The starting design is a 91-residue minibinder that lays its first helix across a largely helical surface of its target, a nucleotidyl transferase of the AbiEii/AbiGii toxin family from Streptomycetaceae. All structures and effects described here come from computation, not from experiment.

Target sequence: MIGTKVRALADRGTVRDLIDVQAASRHRSTADLESLGRRRAQDEFSLEDLRDRLIGADWYEDEDYTAYGLTSRQIEELKAWALEWAEDLGARIHDENA

Starting binder sequence: SLKGKNLTPKERKKLKIRLGTIAQAAYLDFRYDVRKAREQGKSNADIRAIGNATLKYINDATDEELAVLGLEELIADVKAKKDAIREVAGL

Computed backbone of the complex, before any changes:
């Protein structure tokens, strides 16, 4: 249930939520992930909340990620993935989603 | 205000993440706002005003809680973002 995972990321933004959605992103575009989350969230899903949770990835300790078995390289990759998506969302929210 | 609060380690961690996110989101929005303002031909004074408004927002949203938490790494990161805003805005 990929849409449930995207909703959890937007609602909570935990390390587990980040890891789960990053894994799903290997087979889905960010636009698909956003659409799937919207269908699960009803009226409560916010792209701004999702954007903020993705920014929050930088603020977890490395220990929080290594508890799930991520290497330093994997942590860097996850943080870069999250920030790239957050920057894309920020631009689109400004330009397309009022 | 955090006056009189007894935060658990978990609550302190969540507050750290929230404050870091506030400052980083404000910085990204600032960079976007400056880019759009320059595309629209706004003056250097307009760019400085955007910078000053962003600095005020970060200060108002984070200063008290940063002082209460006393997390040196977070304080340094917020300061670095404010310094970058000053540099970009020409302050």
């Amino acid at each position: 249930m990929i849409g449930t995972k995207v909703r959890a990321l937007a609602d909570r933004g935990t390390v587990r939520d980040l890891i789960d959605v990053q894994a799903a992103s290997r087979h889905r575009s960010t636009a698909d992930l956003e659409s799937l989350g919207r269908r699960r969230a009803q009226d409560e899903f916010s792209l701004e909340d999702l954007r903020d949770r993705l920014i929050g990835a930088d603020w977890y300790e490395d220990e929080d990620y290594t508890a799930y078995g991520l290497t330093s390289r994997q942590i860097e990759e996850l943080k870069a993935w999250a920030l790239e998506w957050a920057e894309d969302l920020g631009a689109r929210i400004h330009d397309e989603n009022a | 205000s955090l006056k009189g609060k007894n935060l658990t380690p978990k609550e302190r961690k969540k507050l750290k993440i929230r404050l870091g996110t506030i400052a980083q989101a404000a910085y990204l929005d600032f960079r976007y706002d400056v880019r759009k303002a320059r595309e629209q031909g706004k003056s250097n004074a307009d760019i400085r005003a955007i910078g000053n408004a962003t600095l005020k927002y970060i200060n108002d949203a984070t200063d008290e809680e940063l002082a209460v938490l006393g997390l040196e790494e977070l304080i340094a990161d917020v300061k670095a973002k404010k310094d970058a805003i000053r540099e970009v805005a020409g302050l």

At one end of the interface, binder Lys13, Lys16 and Ile17 gather around target Trp59 and Tyr60, and the two lysines form salt bridges with target Asp64 and Glu61, respectively. Further along the helix, Thr21 and Gln24 rest against target Ile55, Leu28 meets Glu87, Asp29 pairs with Arg51, and Tyr32 reaches His94 and Asp95. The binder's third helix adds Leu74 and Asp77, both against Trp59. Each mutant is compared with its parent, the best design up to that point.

## Lys16 to Asp

Changing binder Lys16 to Asp sharply decreases predicted affinity. The lysine lies against target Trp59, hydrogen-bonds to its backbone and pairs with Glu61. The mutant cannot be placed reliably on the target. Aspartate is short, cannot donate that hydrogen bond and brings negative charge toward Glu61, any of which could be responsible.

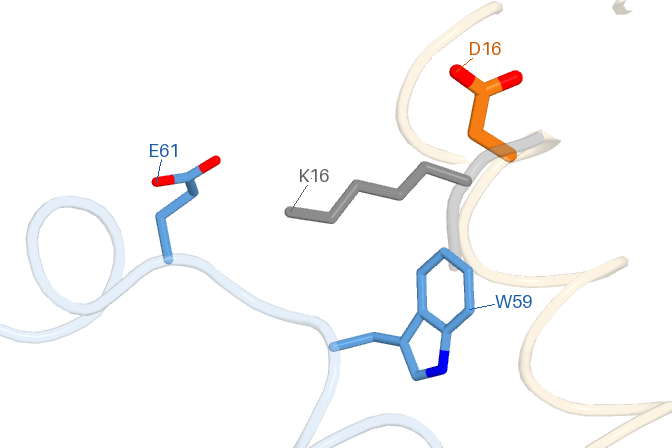
Binder Lys16 to Asp beside target Trp59 and Glu61, with the old side chain gray, the new one orange and target residues blue. In every panel, a dashed line is a polar contact in that particular model; some don't hold up in repeat predictions, and the text doesn't count them.

## Ile17 to Val, Lys36 to Arg

This double mutant is predicted to bind much more tightly and becomes the parent. Valine keeps the isoleucine's contacts with target Trp59 and Tyr60 and adds Gly56, so the smaller side chain may let the helix settle closer. Where binder Lys36 only grazes target Asp95, arginine hydrogen-bonds to the backbone of His94 and touches Ala98. Elsewhere, binder Leu28 loses contact with target Glu87. Either mutation could account for the gain.

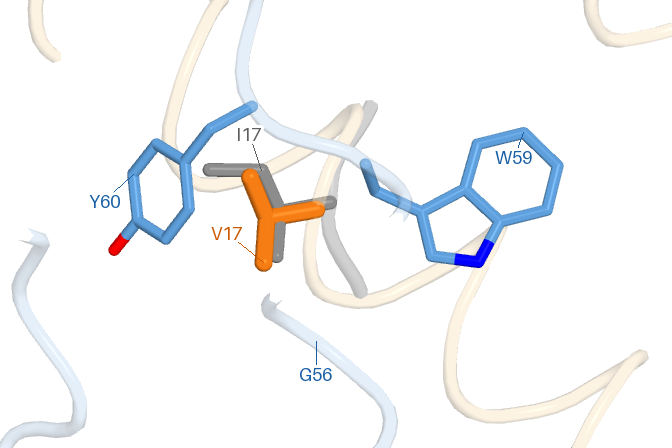
Binder Ile17 to Val, with target Gly56, Trp59 and Tyr60.

## Tyr32 to Lys

With Lys replacing binder Tyr32, predicted affinity is essentially unchanged, and the parent stays. The tyrosine covers target Gly90, Ala91 and His94 and hydrogen-bonds to the backbone of Glu87. Lysine bonds to the backbone of Gly90 instead, while binder Asp29 and Arg36 lose their bonds to His94. This end of the interface appears to tolerate rearrangement.

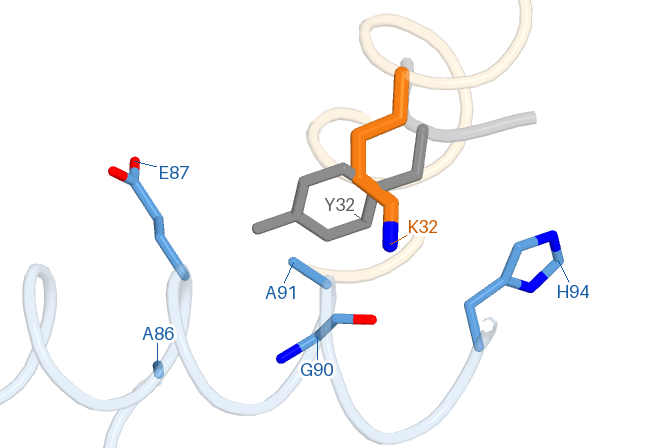
Binder Tyr32 to Lys, with target Ala86, Glu87, Gly90, Ala91 and His94.

## Val17 to Lys, Gly20 to Ala

The predicted effect of these two mutations is strongly negative. In the parent, binder Val17 fits against target Gly56, Trp59 and Tyr60, and the backbone of Gly20 hydrogen-bonds to Trp59. No dependable binding mode emerges for the mutant. A long, charged lysine may suit this nonpolar patch poorly, and alanine's methyl may crowd the tryptophan, but the two effects cannot be separated.

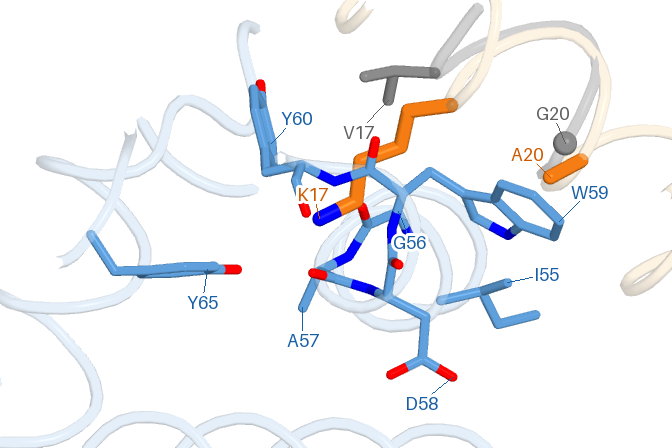
Binder Val17 to Lys and Gly20 to Ala, laid onto the parent's pose near target Ile55, Gly56, Trp59 and Tyr60.

## Leu28 to Met

Methionine in place of binder Leu28 ranks better and is carried forward. In the parent, the leucine touches only target Ile55, whereas methionine also reaches Glu87. Its longer, unbranched side chain probably spans the gap between these two target helices more easily while staying nonpolar.

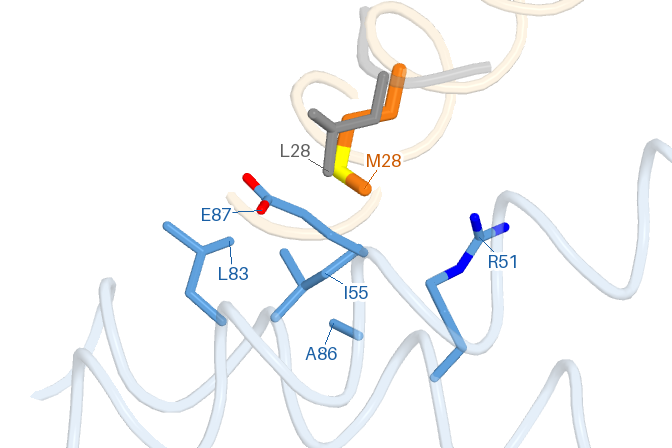
Binder Leu28 to Met, with target Arg51, Ile55, Leu83, Ala86 and Glu87.

## Asp77 to Ser

Predicted affinity increases when Asp77, on the binder's third helix, becomes Ser, and this mutant is the new parent. Both residues touch target Trp59, and binder Gln24 now leans on that tryptophan too. A small neutral group plausibly sits beside the ring more comfortably than a carboxylate, which is costly to shield from water, especially on an acidic target surface.

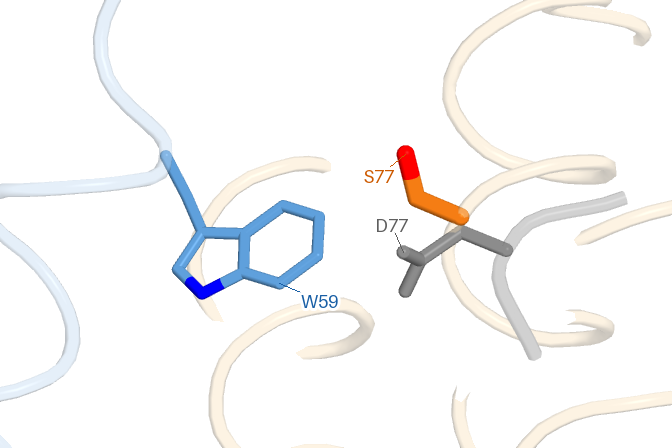
Binder Asp77 to Ser beside target Trp59.

## Lys16 to Arg, Gly20 to Ala, Ser77 to Glu

This triple mutant ranks far worse than its parent. Binder Arg16 keeps the hydrogen bond to the backbone of target Trp59 but lacks the lysine's salt bridge with Glu61. Ala20 presses on Trp59, which glycine only brushes, and Glu77 brings negative charge back beside the ring. Meanwhile, binder Leu74 loses touch with it. Crowding around the tryptophan is a reasonable explanation, though no single mutation can be blamed.

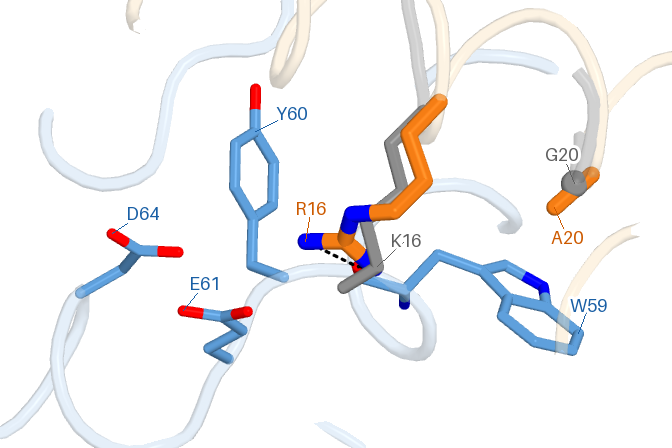
Binder Lys16 to Arg and Gly20 to Ala, with target Trp59, Tyr60, Glu61 and Asp64.

## Val17 to Pro

With Pro for binder Val17, the design is predicted to bind much more weakly. Of the valine's partners, target Gly56, Trp59 and Tyr60, proline keeps only Tyr60. The damage spreads: binder Lys13 leaves Tyr60, Lys16 loses its bond to Trp59, and Gln24 no longer lies against that residue. Proline lacks the amide hydrogen that a helix needs, so it probably distorts the segment carrying these contacts.

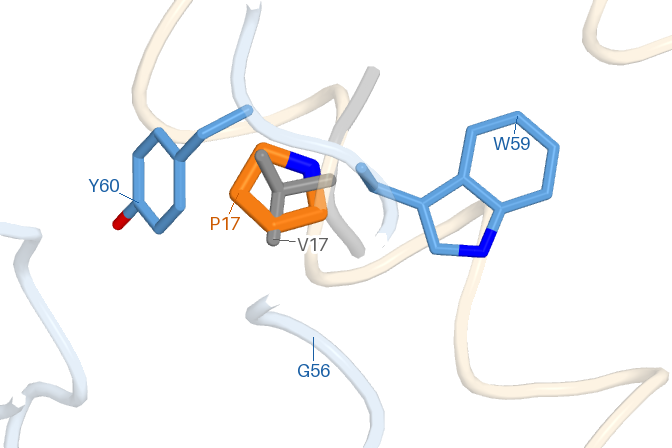
Binder Val17 to Pro, with target Gly56, Trp59 and Tyr60.

## Lys13 to Arg, Tyr32 to Trp

Together, these mutations decrease predicted affinity. Binder Arg13 reproduces the lysine's contacts with target Tyr60 and Asp64, including the salt bridge. Trp32 still covers target Gly90, Ala91 and His94 but lacks the tyrosine's hydrogen bonds to the backbone of Glu87 and Ala91. That is the visible loss, yet lysine's earlier tolerance at position 32 argues against any one bond there being essential, and Arg13 may contribute.

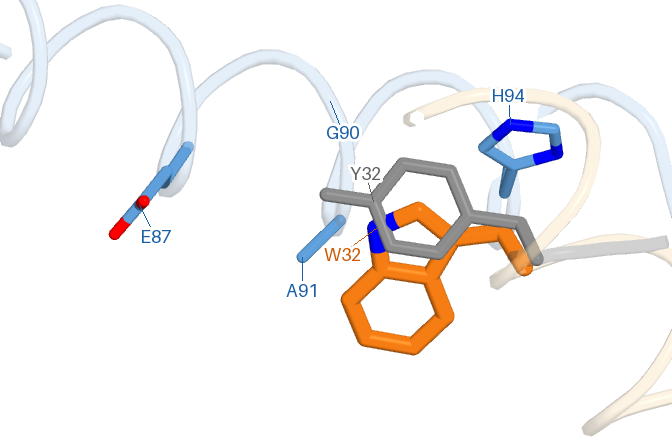
Binder Tyr32 to Trp, with target Glu87, Gly90, Ala91 and His94.

## Gln24 to Asn

Shortening binder Gln24 to Asn has a negative predicted effect. Both side chains lie against target Ile55 and Trp59, but only glutamine hydrogen-bonds to Trp59. With one methylene fewer, the amide presumably falls short. New contacts from binder Lys16 to Trp59 and from Met28 to Arg51 do not make up the difference.

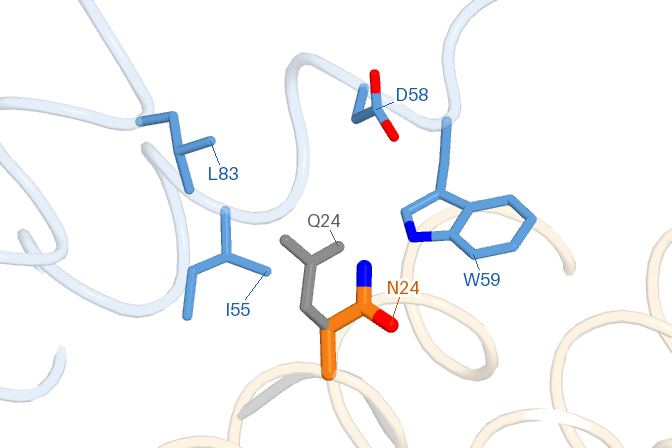
Binder Gln24 to Asn, with target Ile55, Asp58, Trp59 and Leu83.

## Lys13 to Met

Swapping binder Lys13 for Met ranks about level with the parent, which is retained. Methionine stays against target Tyr60 but gives up all contact with Asp64, including the salt bridge. Salt bridges at the edge of an interface often contribute little because water competes for both charges. The useful part of this lysine may be its hydrocarbon stem.

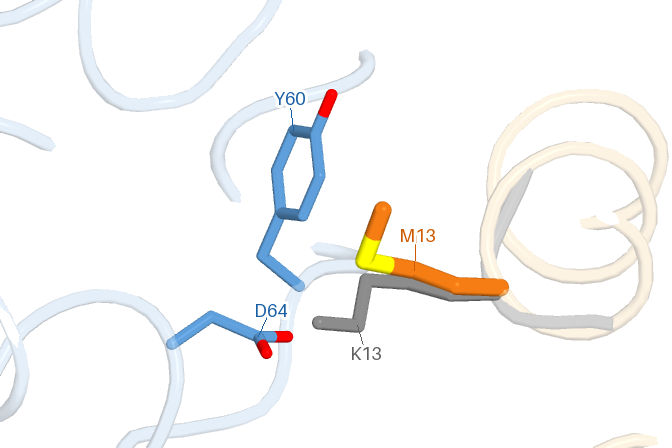
Binder Lys13 to Met, with target Tyr60 and Asp64.

## Met28 to Trp

Predicted affinity decreases steeply when binder Met28 becomes Trp. The tryptophan keeps target Ile55 and Glu87 and even adds Ala86, but binder Gln24 loses both its hydrogen bond and its nonpolar contact with Trp59. The rigid ring may be too bulky here, gaining local contact at the expense of its neighbor one helical turn away.

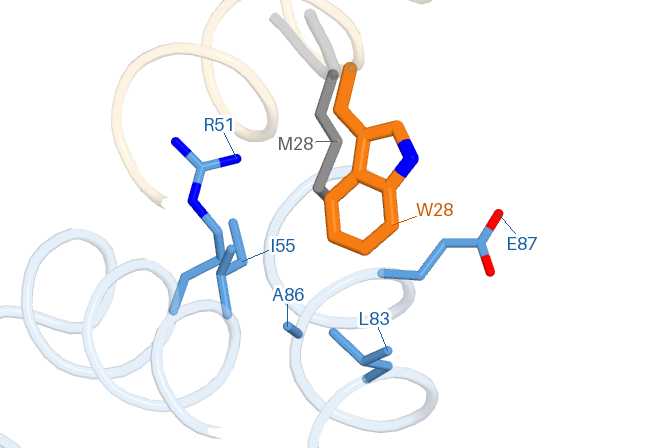
Binder Met28 to Trp, with target Arg51, Ile55, Leu83, Ala86 and Glu87.

## Gln24 to Lys, Met28 to Thr, Asp29 to Asn

These three mutations give a design that ranks far worse. In the parent, binder Gln24 hydrogen-bonds to target Trp59, Met28 spans Ile55 and Glu87, and Asp29 engages Arg51 and His94. The mutant's position on the target is too uncertain for its contacts to be read. Adding a charge at 24, shortening 28 and neutralizing 29 could each disturb the middle of the interface.

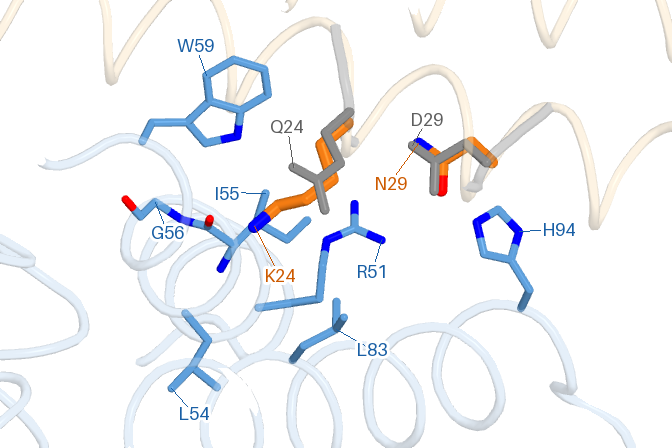
Binder Gln24 to Lys and Asp29 to Asn, laid onto the parent's pose near target Arg51, Ile55, Trp59 and His94.

## Lys16 to Arg, Asp33 to His, Arg36 to Lys

This combination is predicted to bind more tightly and takes over as the parent. Binder Arg16 keeps the backbone bond to target Trp59 without the Glu61 salt bridge. His33, like the aspartate, only skims target His94, and Lys36 gives up the arginine's bond to that residue. Binder Met28 gains target Leu83, while Tyr32 trades its backbone bonds for one to Asp95.

The contacts do not clearly explain the gain, though removing Asp33's charge may help near an acidic target. The result does suggest that Arg16 alone did not cause the earlier triple mutant's large drop.

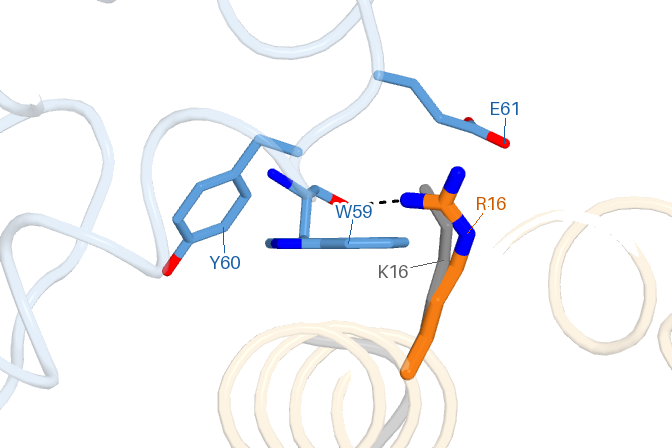
Binder Lys16 to Arg, with target Trp59, Tyr60 and Glu61.

## Lys13 to Thr, Val17 to Glu

The predicted effect of this pair is large and negative. The parent's Lys13 and Val17 flank target Tyr60, and the mutant has no trustworthy modelled placement. Glutamate puts a charge into the nonpolar patch at target Gly56 and Trp59, which makes it the likelier cause. However, threonine may also be too short to do what lysine or methionine does at 13.

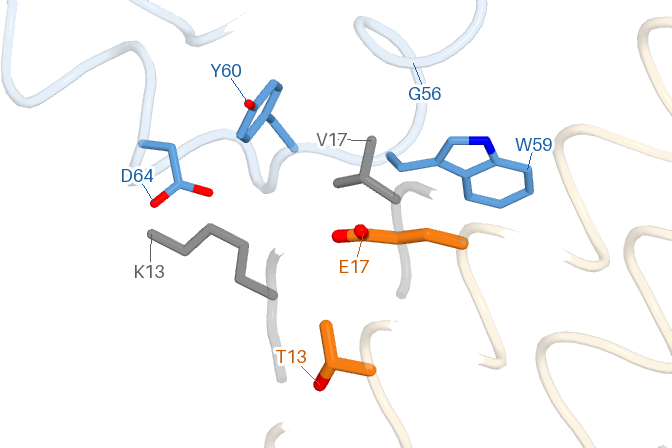
Binder Lys13 to Thr and Val17 to Glu, with target Gly56, Trp59, Tyr60 and Asp64.

## Arg16 to Val, Val17 to Thr

This mutant is predicted to bind far more weakly, and its orientation on the target is unresolved. A valine side chain at binder position 16 cannot replace the arginine's hydrogen bond to the backbone of target Trp59. Threonine at 17 has valine's shape but offers a hydroxyl to a nonpolar surface. Either change, or both, could be costly.

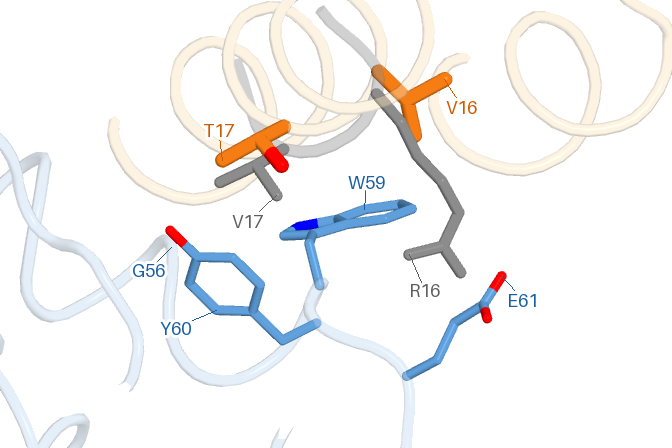
Binder Arg16 to Val and Val17 to Thr, with target Gly56, Trp59, Tyr60 and Glu61.

## Asp29 to Ser

Replacing binder Asp29 with Ser greatly decreases predicted affinity. Serine still hydrogen-bonds to target His94, but it no longer lies against that residue and loses the salt bridge with Arg51. This charge pair therefore seems much more valuable than the one at binder Lys13.

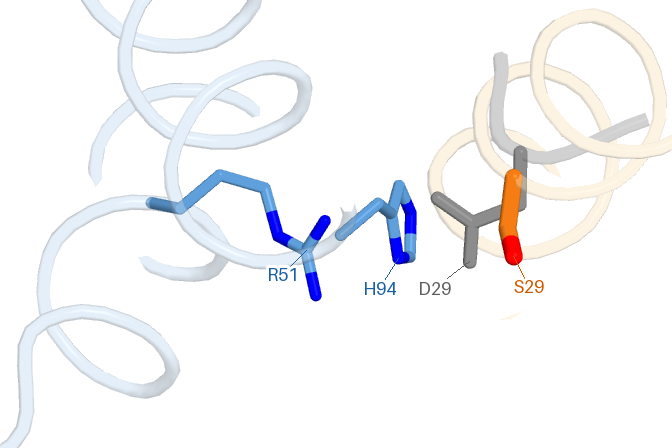
Binder Asp29 to Ser, with target Arg51 and His94.

## The final design

The best design is the one produced by Lys16 to Arg, Asp33 to His and Arg36 to Lys. It ranks far better than the start, and its interface is predicted with confidence. It carries Arg16, Val17, Met28, His33 and Ser77, with position 36 back to its original lysine.

Final binder sequence: SLKGKNLTPKERKKLRVRLGTIAQAAYMDFRYHVRKAREQGKSNADIRAIGNATLKYINDATDEELAVLGLEELIASVKAKKDAIREVAGL

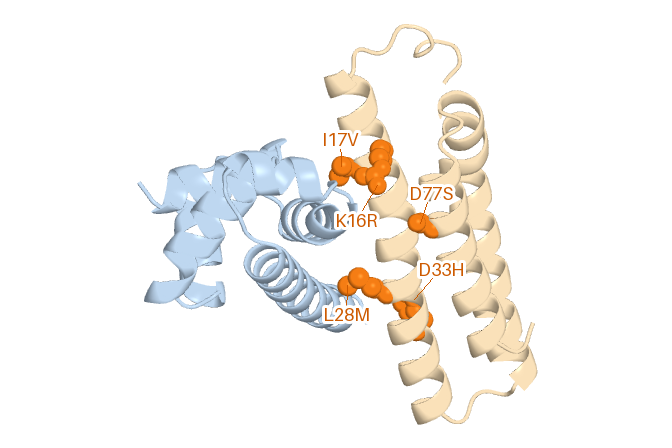
The final complex, with the target pale blue, the binder pale orange and side chains that differ from the start as orange spheres.

The predictions favor a binder that fits closely around target Trp59. That means a compact nonpolar residue such as valine at binder position 17, a long, positively charged hydrogen-bond donor at 16, glutamine's reach at 24 and a small neutral residue at 77. Glycine is the safer choice at 20, although alanine appears there only alongside other mutations.

Further along the helix, the predictions favor flexible methionine at 28, against target Ile55, Leu83 and Glu87, and aspartate at 29 to pair with Arg51. Positions 13 and 32 are more forgiving, accepting methionine and lysine, respectively. The changes to avoid are aspartate at 16, proline and probably polar or charged residues at 17, a shorter amide at 24, a bulky ring at 28 and loss of the acid at 29.